Interviewer: The target is a bacterial four helix bundle protein, with the sequence: MMDEKDNLIVAKSYQFALMIIELYKFLSDNKREYVLSKQLLRSGTSIGANVDEAQAAISKKDFVSKMSIASKEARESKYWLLLLKDSGYIDNNKSKVKVLLHEIDSIIKILTSIVKTGQNNGK

The starting minibinder is: SKKEEIENSLPEDEREIFRKVLEVAEKYGLLGKVDADIAYKVFDNLMFVSDAGDEEFILSVIKQAIKNQ

A model of the two together, with the target as the first chain:
């Protein structure tokens, strides 16, 4: 079962993963930063992977479980982005960083809403 | 030109960075290896970082983009 919110998060999480891969390549190639950026790569691509698994969920409980994992990964991804920003590896005054931070906040908000809705309906 | 079209499509504050990419490429004899696509990719990567005006850093990003072709 797919609704407007599910369609939106599928697309947003996939596009976010592509942006994170691009950032990882930049940091590794041009800043020799492999440690924080690798953590971000794992968590940032895991959001979409769990959202994708949720589309094949066998129950509402399974769906909410997968979306909850995606929500956790999204919050972790934001943490890594903030560390990269605050340690000087990326700059929030630049357009691509603004987009990344905006998109992760949007993804967190959408996933929080999906999980809350699913928990309430499942009670 | 395609480079001019790209430059004119950018917000004013970003145009200066794009022009700097072309200026650095020219200064170091790399302009012949930096077509519009490579120039844009270098510019786009600089939109992650505060070092966007640092000539040495810009040069390193140009060289990496040429290498990645």
């Amino acid at each position: 079962m797919m609704d407007e919110k599910d369609n939106l998060i599928v697309a947003k999480s996939y596009q976010f993963a592509l942006m994170i891969i691009e950032l990882y390549k930049f940091l590794s190639d041009n800043k020799r930063e492999y440690v924080l950026s690798k953590q971000l790569l794992r968590s940032g691509t895991s959001i979409g992977a769990n959202v994708d698994e949720a589309q094949a969920a066998i129950s509402k409980k399974d769906f909410v479980s997968k979306m909850s994992i995606a929500s956790k990964e999204a919050r972790e991804s934001k943490y890594w982005l903030l560390l990269l920003k605050d340690s000087g590896y990326i700059d929030n005054n630049k357009s691509k960083v603004k987009v990344l931070l905006h998109e992760i906040d949007s993804i967190i908000k959408i996933l929080t809403s999906i999980v809350k809705t699913g928990q309430n309906n499942g009670k | 030109s395609k480079k001019e079209e790209i430059e004119n499509s950018l917000p004013e504050d970003e145009r200066e960075i794009f022009r700097k990419v072309l200026e650095v490429a020219e200064k170091y004899g790399l302009l012949g290896k930096v077509d519009a696509d490579i120039a844009y990719k270098v510019f786009d990567n600089l939109m992650f970082v505060s070092d966007a005006g640092d000539e040495e850093f810009i040069l390193s990003v140009i060289k990496q983009a040429i290498k990645n072709q």

Designer: Every structure and binding outcome discussed here comes from computation rather than experimental measurement.

Interviewer: The first candidate is D51E, in a binder loop where the aspartate forms a salt bridge with target K31. What happens?

Designer: The modelled interaction gets stronger, and this becomes the template. E51 keeps the salt bridge, while binder F57 loses contact with target N30. Glutamate's extra methylene may let the same charge reach the lysine more comfortably.

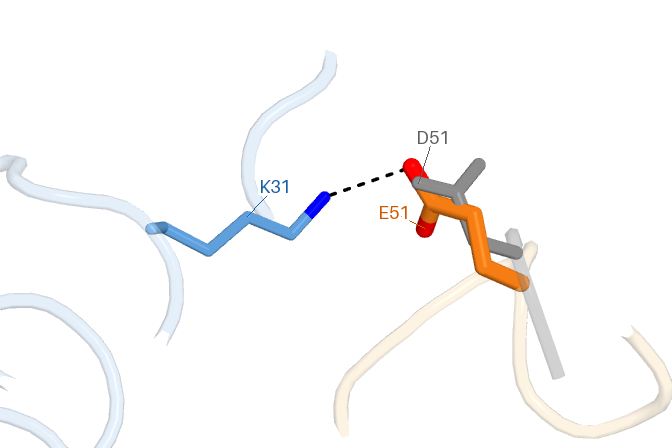
D51E beside target K31, with the old side chain gray, the new one orange and target residues blue. In every panel, a dashed line is a polar contact in that particular model; the description keeps to bonds found in a majority of the models.

Interviewer: In helix 3, binder N45 rests against target F26. How does N45D fare?

Designer: It ranks about the same, so the template stays. D45 still touches F26 but brings a negative charge near target E22. Its similar shape probably preserves the packing, with little apparent cost from repulsion.

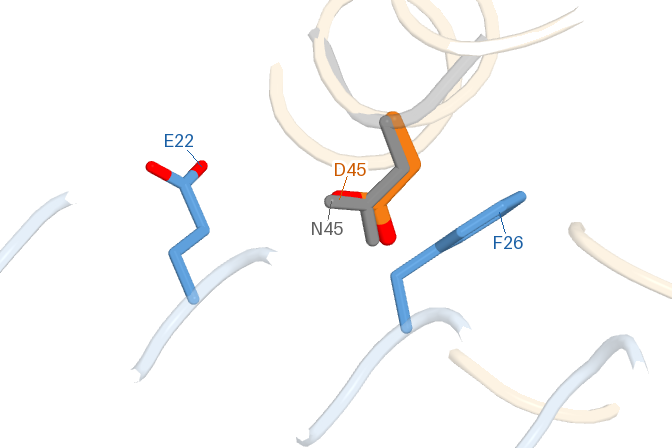
N45D with target E22 and F26.

Interviewer: What about D44N+F48W+Q64A?

Designer: In helix 3, binder D44 forms a salt bridge with target K96 close to the like-charged E22, and F48 nestles among target L23, F26, K96 and V97. Q64, in helix 4, touches target D29 and N30. The combination scores below the template. W48 adds target E22 and L100, and N44 trades the salt bridge for hydrogen bonds to E22 and K96. A64 only grazes N30, and binder M47 loses its backbone hydrogen bond to K96. The losses may outweigh the gains, but no mutation can be blamed individually.

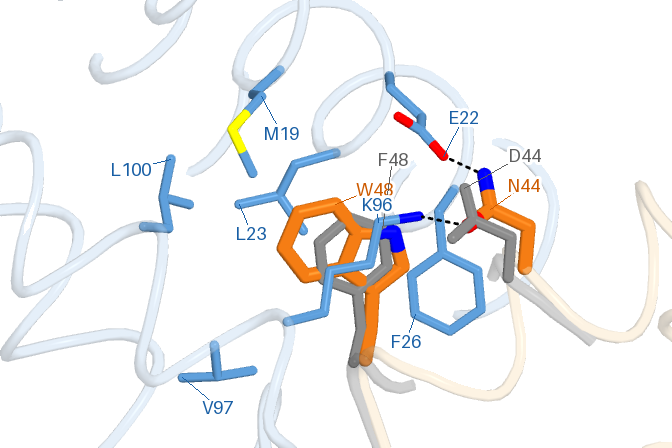
F48W and D44N with target M19, E22, L23, F26, K96, V97 and L100.

Interviewer: F48M+A52Y+V61H changes that same phenylalanine, plus loop residue A52, which skims target K94, and V61 in helix 4, which skims target F26 and N30. The result?

Designer: It ranks far worse. No reliable bound arrangement is predicted, so there are no new contacts to interpret. Losing the aromatic ring while enlarging two other side chains could disrupt the fit.

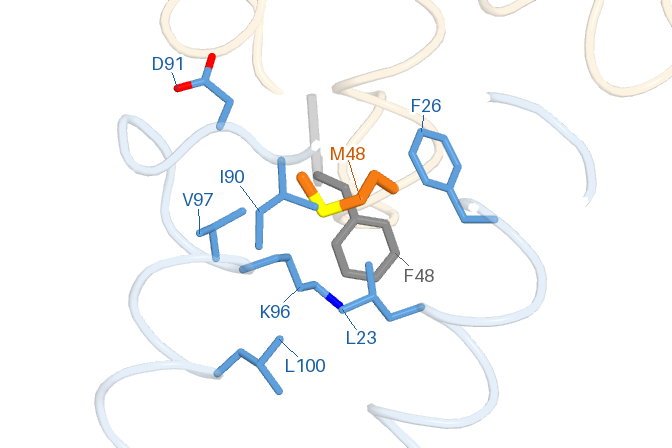
F48M with target L23, F26, I90, D91, K96, V97 and L100.

Interviewer: Binder N68, in helix 4, hydrogen-bonds to target D29. What does N68W do?

Designer: It is expected to hurt. Tryptophan still hydrogen-bonds to D29 and also lies against it, and binder V61 gains contact with target F26. These contacts don't explain the decline.

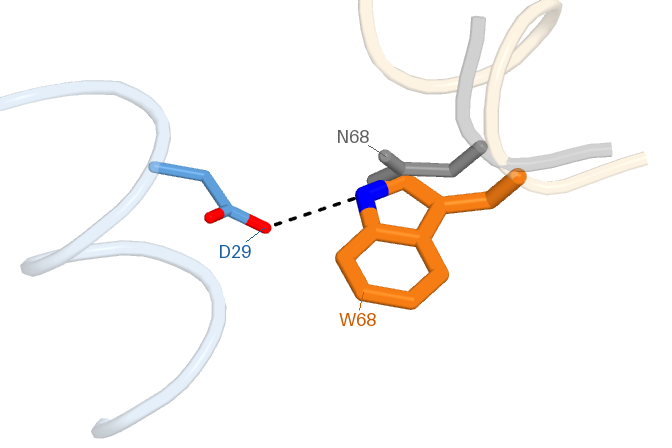
N68W beside target D29.

Interviewer: And D44W, replacing the aspartate paired with target K96?

Designer: The modelled interaction gets much weaker. W44 leans on K96 without a salt bridge, and the backbone bond between binder M47 and K96 disappears. The bulky ring may push this stretch of helix out of position.

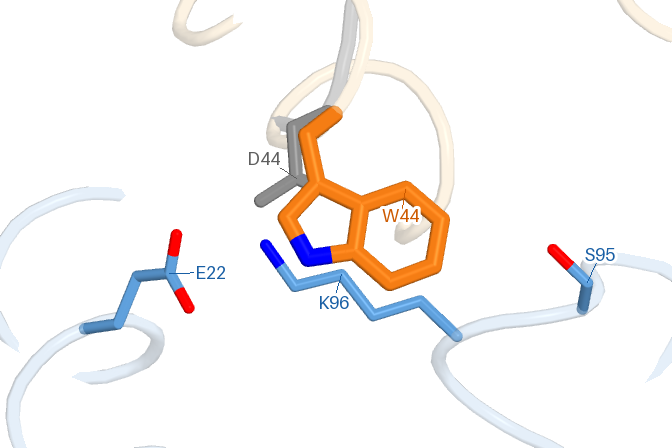
D44W with target E22, S95 and K96.

Interviewer: I38L+N45D+F48W lies entirely in helix 3. I38 has no steady target contact, N45 touches target F26, and F48 sits among target L23, F26, K96 and V97. How does it compare?

Designer: It is predicted to be advantageous, and all three mutations join D51E in the template. W48 keeps the phenylalanine's contacts, including a backbone hydrogen bond to target D91, and also reaches target L100. D45 stays against F26, and L38 has no lasting partner. Fuller filling of a hydrophobic pocket is plausible, since N45D alone changes little, but the effect of W48 isn't isolated.

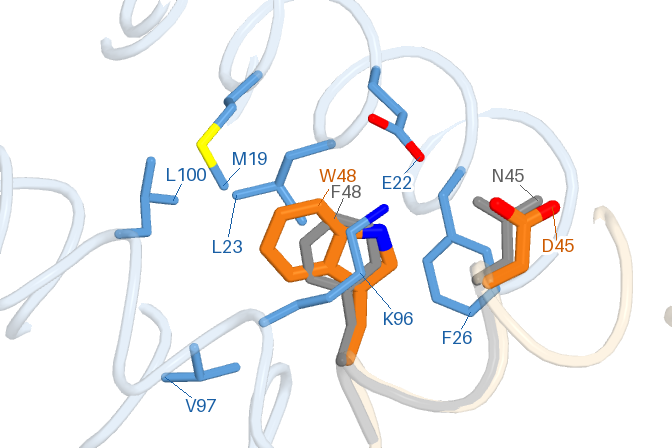
F48W and N45D with target M19, E22, L23, F26, K96, V97 and L100.

Interviewer: With D44H, what comes of putting histidine where aspartate pairs with target K96?

Designer: The candidate scores far below the new template. H44 hydrogen-bonds to target E22 and K96, but the salt bridge goes, and binder M47 loses a contact it has with target K94. As with tryptophan, a ring may be too bulky here.

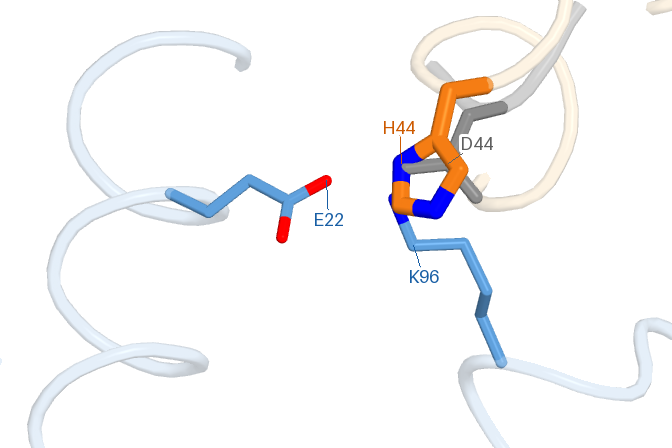
D44H with target E22 and K96.

Interviewer: N68G removes the side chain that bonds to target D29. Where does that rank?

Designer: Worse than the template. Glycine makes no stable contact, and binder M47 again parts from target K94. The lost bond and glycine's poor support for helices may both contribute, though tryptophan's result suggests the bond alone isn't enough.

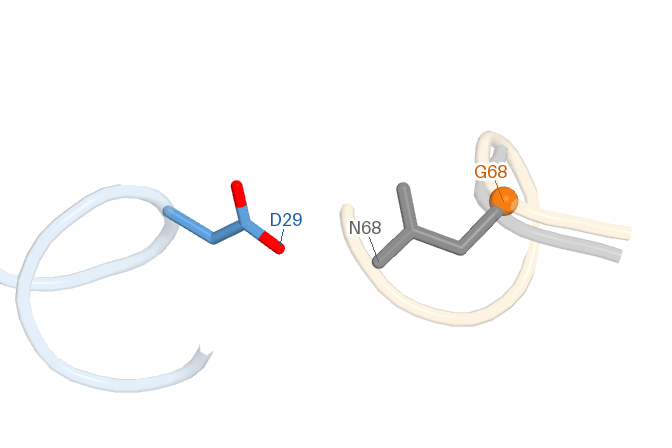
N68G beside target D29.

Interviewer: Binder D37, in helix 3, has no persistent partner on the target. What about D37A?

Designer: It is predicted to be tolerated, with no real gain, so the template is unchanged. Alanine doesn't engage the target either, which probably explains the indifference.

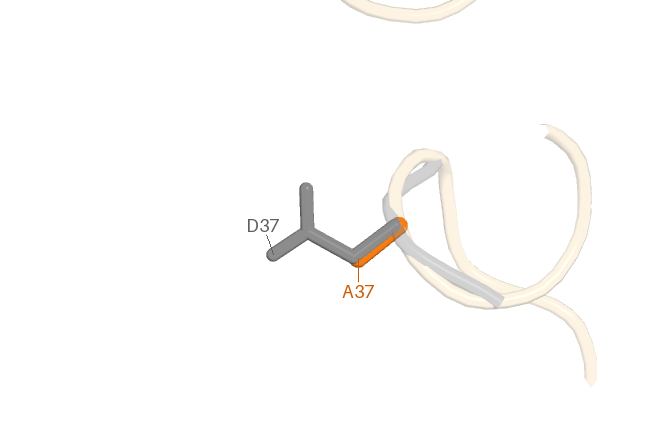
D37A, with no target residue near enough to draw.

Interviewer: How does A52Y do alone, at the loop position that just brushes target K94?

Designer: The modelled interaction gets weaker. Y52 lies along K94 and hydrogen-bonds to it, binder D44 gains a backbone hydrogen bond to target K96, and binder V61 meets target N30. The added contacts don't account for the result; perhaps the loop accommodates a large residue poorly.

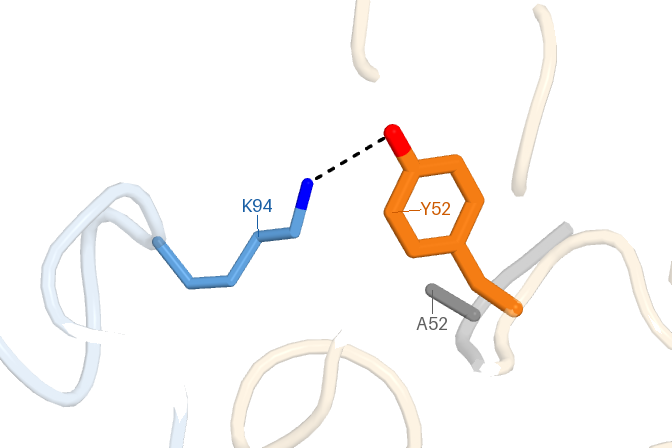
A52Y beside target K94.

Interviewer: V61I enlarges a helix 4 residue that lightly touches target N30. What is the prediction?

Designer: It ranks worse, although I61 makes fuller contact with target F26 and N30. The cause is unclear, but the extra carbon may crowd the surrounding interface.

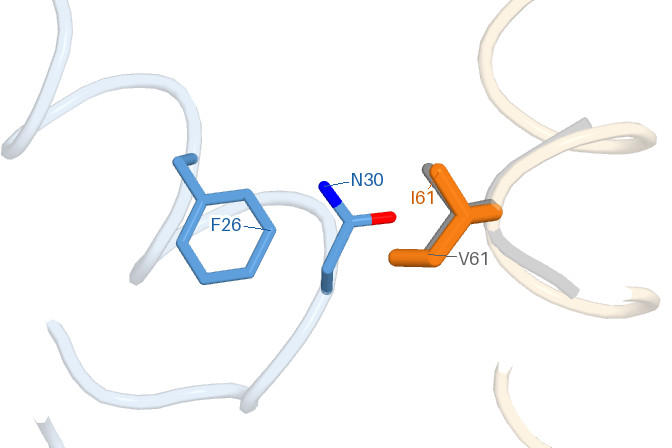
V61I with target F26 and N30.

Interviewer: W48L+F57N+S60R changes the pocket tryptophan and two helix 4 residues: F57, against target F26 and K31, and S60, grazing target N30. What follows?

Designer: It is predicted to be severely damaging. L48 stays in the pocket without reaching target L100, N57 has no lasting contact, and R60 still only grazes N30. Around target K96, binder D45 gains a salt bridge, K41 brings a like charge close, and M47 loses contact. Removing two aromatic side chains is the likely cost, though their shares can't be separated.

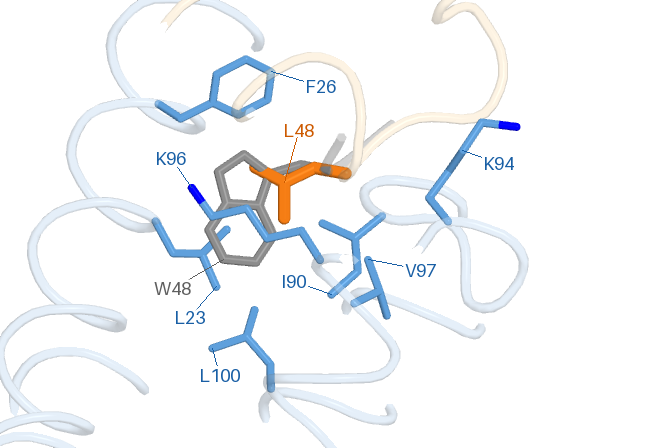
W48L with target L23, F26, I90, K94, K96, V97 and L100.

Interviewer: Over in helix 2, binder E14 hydrogen-bonds to target S95. Does E14A matter?

Designer: It scores below the template. Alanine loses that bond, binder M47 leaves target K94, and binder D44 exchanges packing against target K96 for a backbone hydrogen bond. E14 may help position the binder along this target segment.

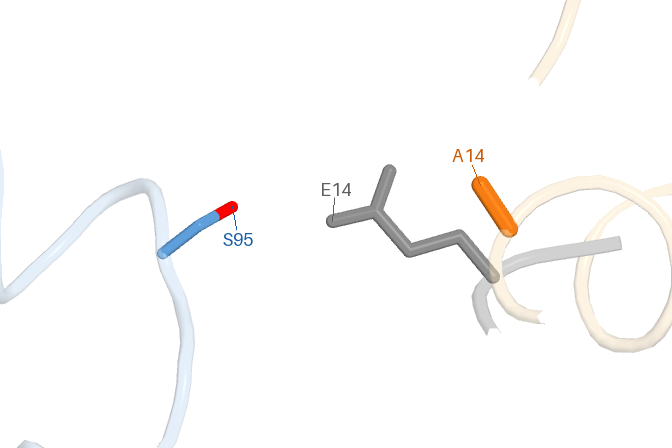
E14A beside target S95.

Interviewer: What happens with D44S, at the aspartate that pairs with target K96 near E22?

Designer: The modelled interaction holds about level, and the template keeps D44. Serine hydrogen-bonds to both E22 and K96, which, along with relief of the repulsion, may offset the lost salt bridge. Histidine makes similar bonds yet fares far worse, so size seems more important than charge.

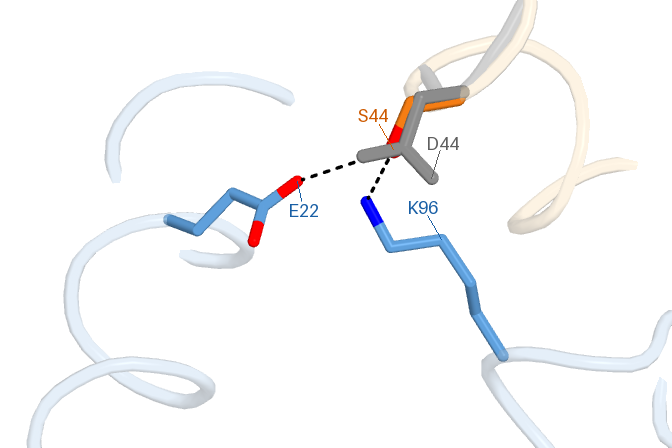
D44S with target E22 and K96.

Interviewer: Consider V49L+A52M+F57E. In the binder loop, V49 touches target F26 and A52 brushes target K94, while F57 lies against target F26 and K31.

Designer: That is expected to hurt badly. L49 retains F26, M52 has no steady partner, and E57 forms a salt bridge with K31 but leaves F26. Hydrogen bonds from binder E14 to target S95 and from the W48 backbone to target D91 also vanish. A charge pair may be a poor substitute for aromatic packing, though the loop mutations could also be responsible.

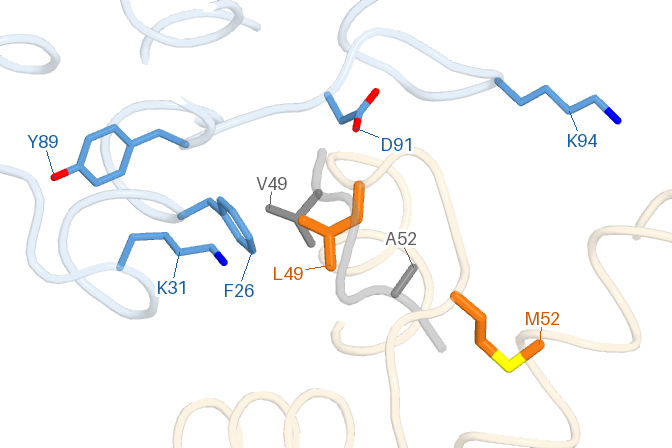
V49L and A52M with target F26, K31, Y89, D91 and K94.

Interviewer: And M47K+A52L+V61I? Binder M47, in helix 3, rests on target K94 and K96, while A52 and V61 skim target K94 and N30, respectively.

Designer: It ranks far worse. K47 keeps only K96, L52 makes no stable contact, and I61 settles against N30. Binder S50 gains a hydrogen bond to target D91, but E14 loses target S95 and F57 loses target F26. A positive charge among lysines is plausibly unfavorable, although V61I already scores lower alone.

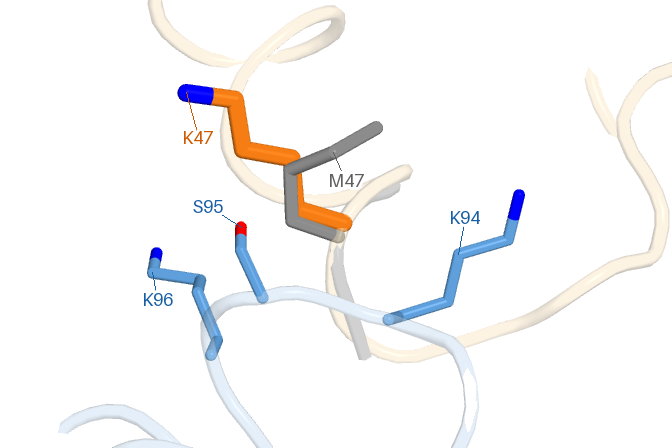
M47K with target K94, S95 and K96.

Interviewer: Which design comes out best overall?

Designer: The template carrying I38L+N45D+F48W+D51E, which ranks far better than the start and has a confidently predicted interface. Its sequence is: SKKEEIENSLPEDEREIFRKVLEVAEKYGLLGKVDADLAYKVFDDLMWVSEAGDEEFILSVIKQAIKNQ

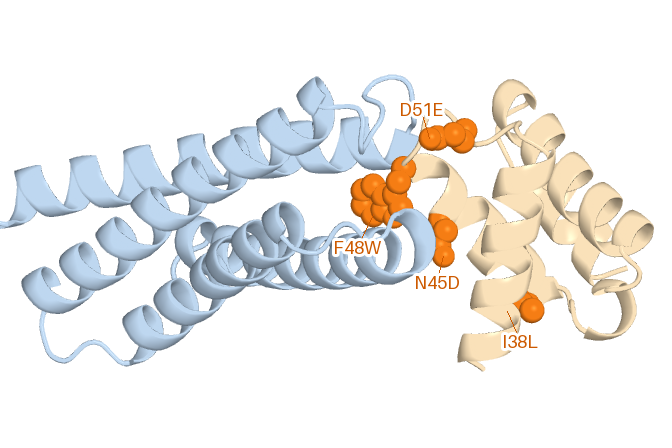
The whole final complex, with the target pale blue, the binder pale orange and side chains that differ from the start as orange spheres.

Interviewer: So what does this target want from a binder?

Designer: The predictions favor a large aromatic at binder position 48, with tryptophan reaching target L23, F26, K96, V97 and L100. Binder D45, V49 and the aromatic F57 surround target F26, while the uncharged M47 lies against target K94 and K96.

Around that core, they favor specific polar partners: binder E51 for target K31, E14 for target S95, and N68 for target D29. Position 44 does best with a small polar side chain, aspartate or serine.

They disfavor rings at 44, tryptophan or glycine at 68, larger replacements for A52 or V61, and the combinations that remove F57. Several bulkier candidates touch more of the target yet rank worse, so added contact alone is a poor guide to predicted binding.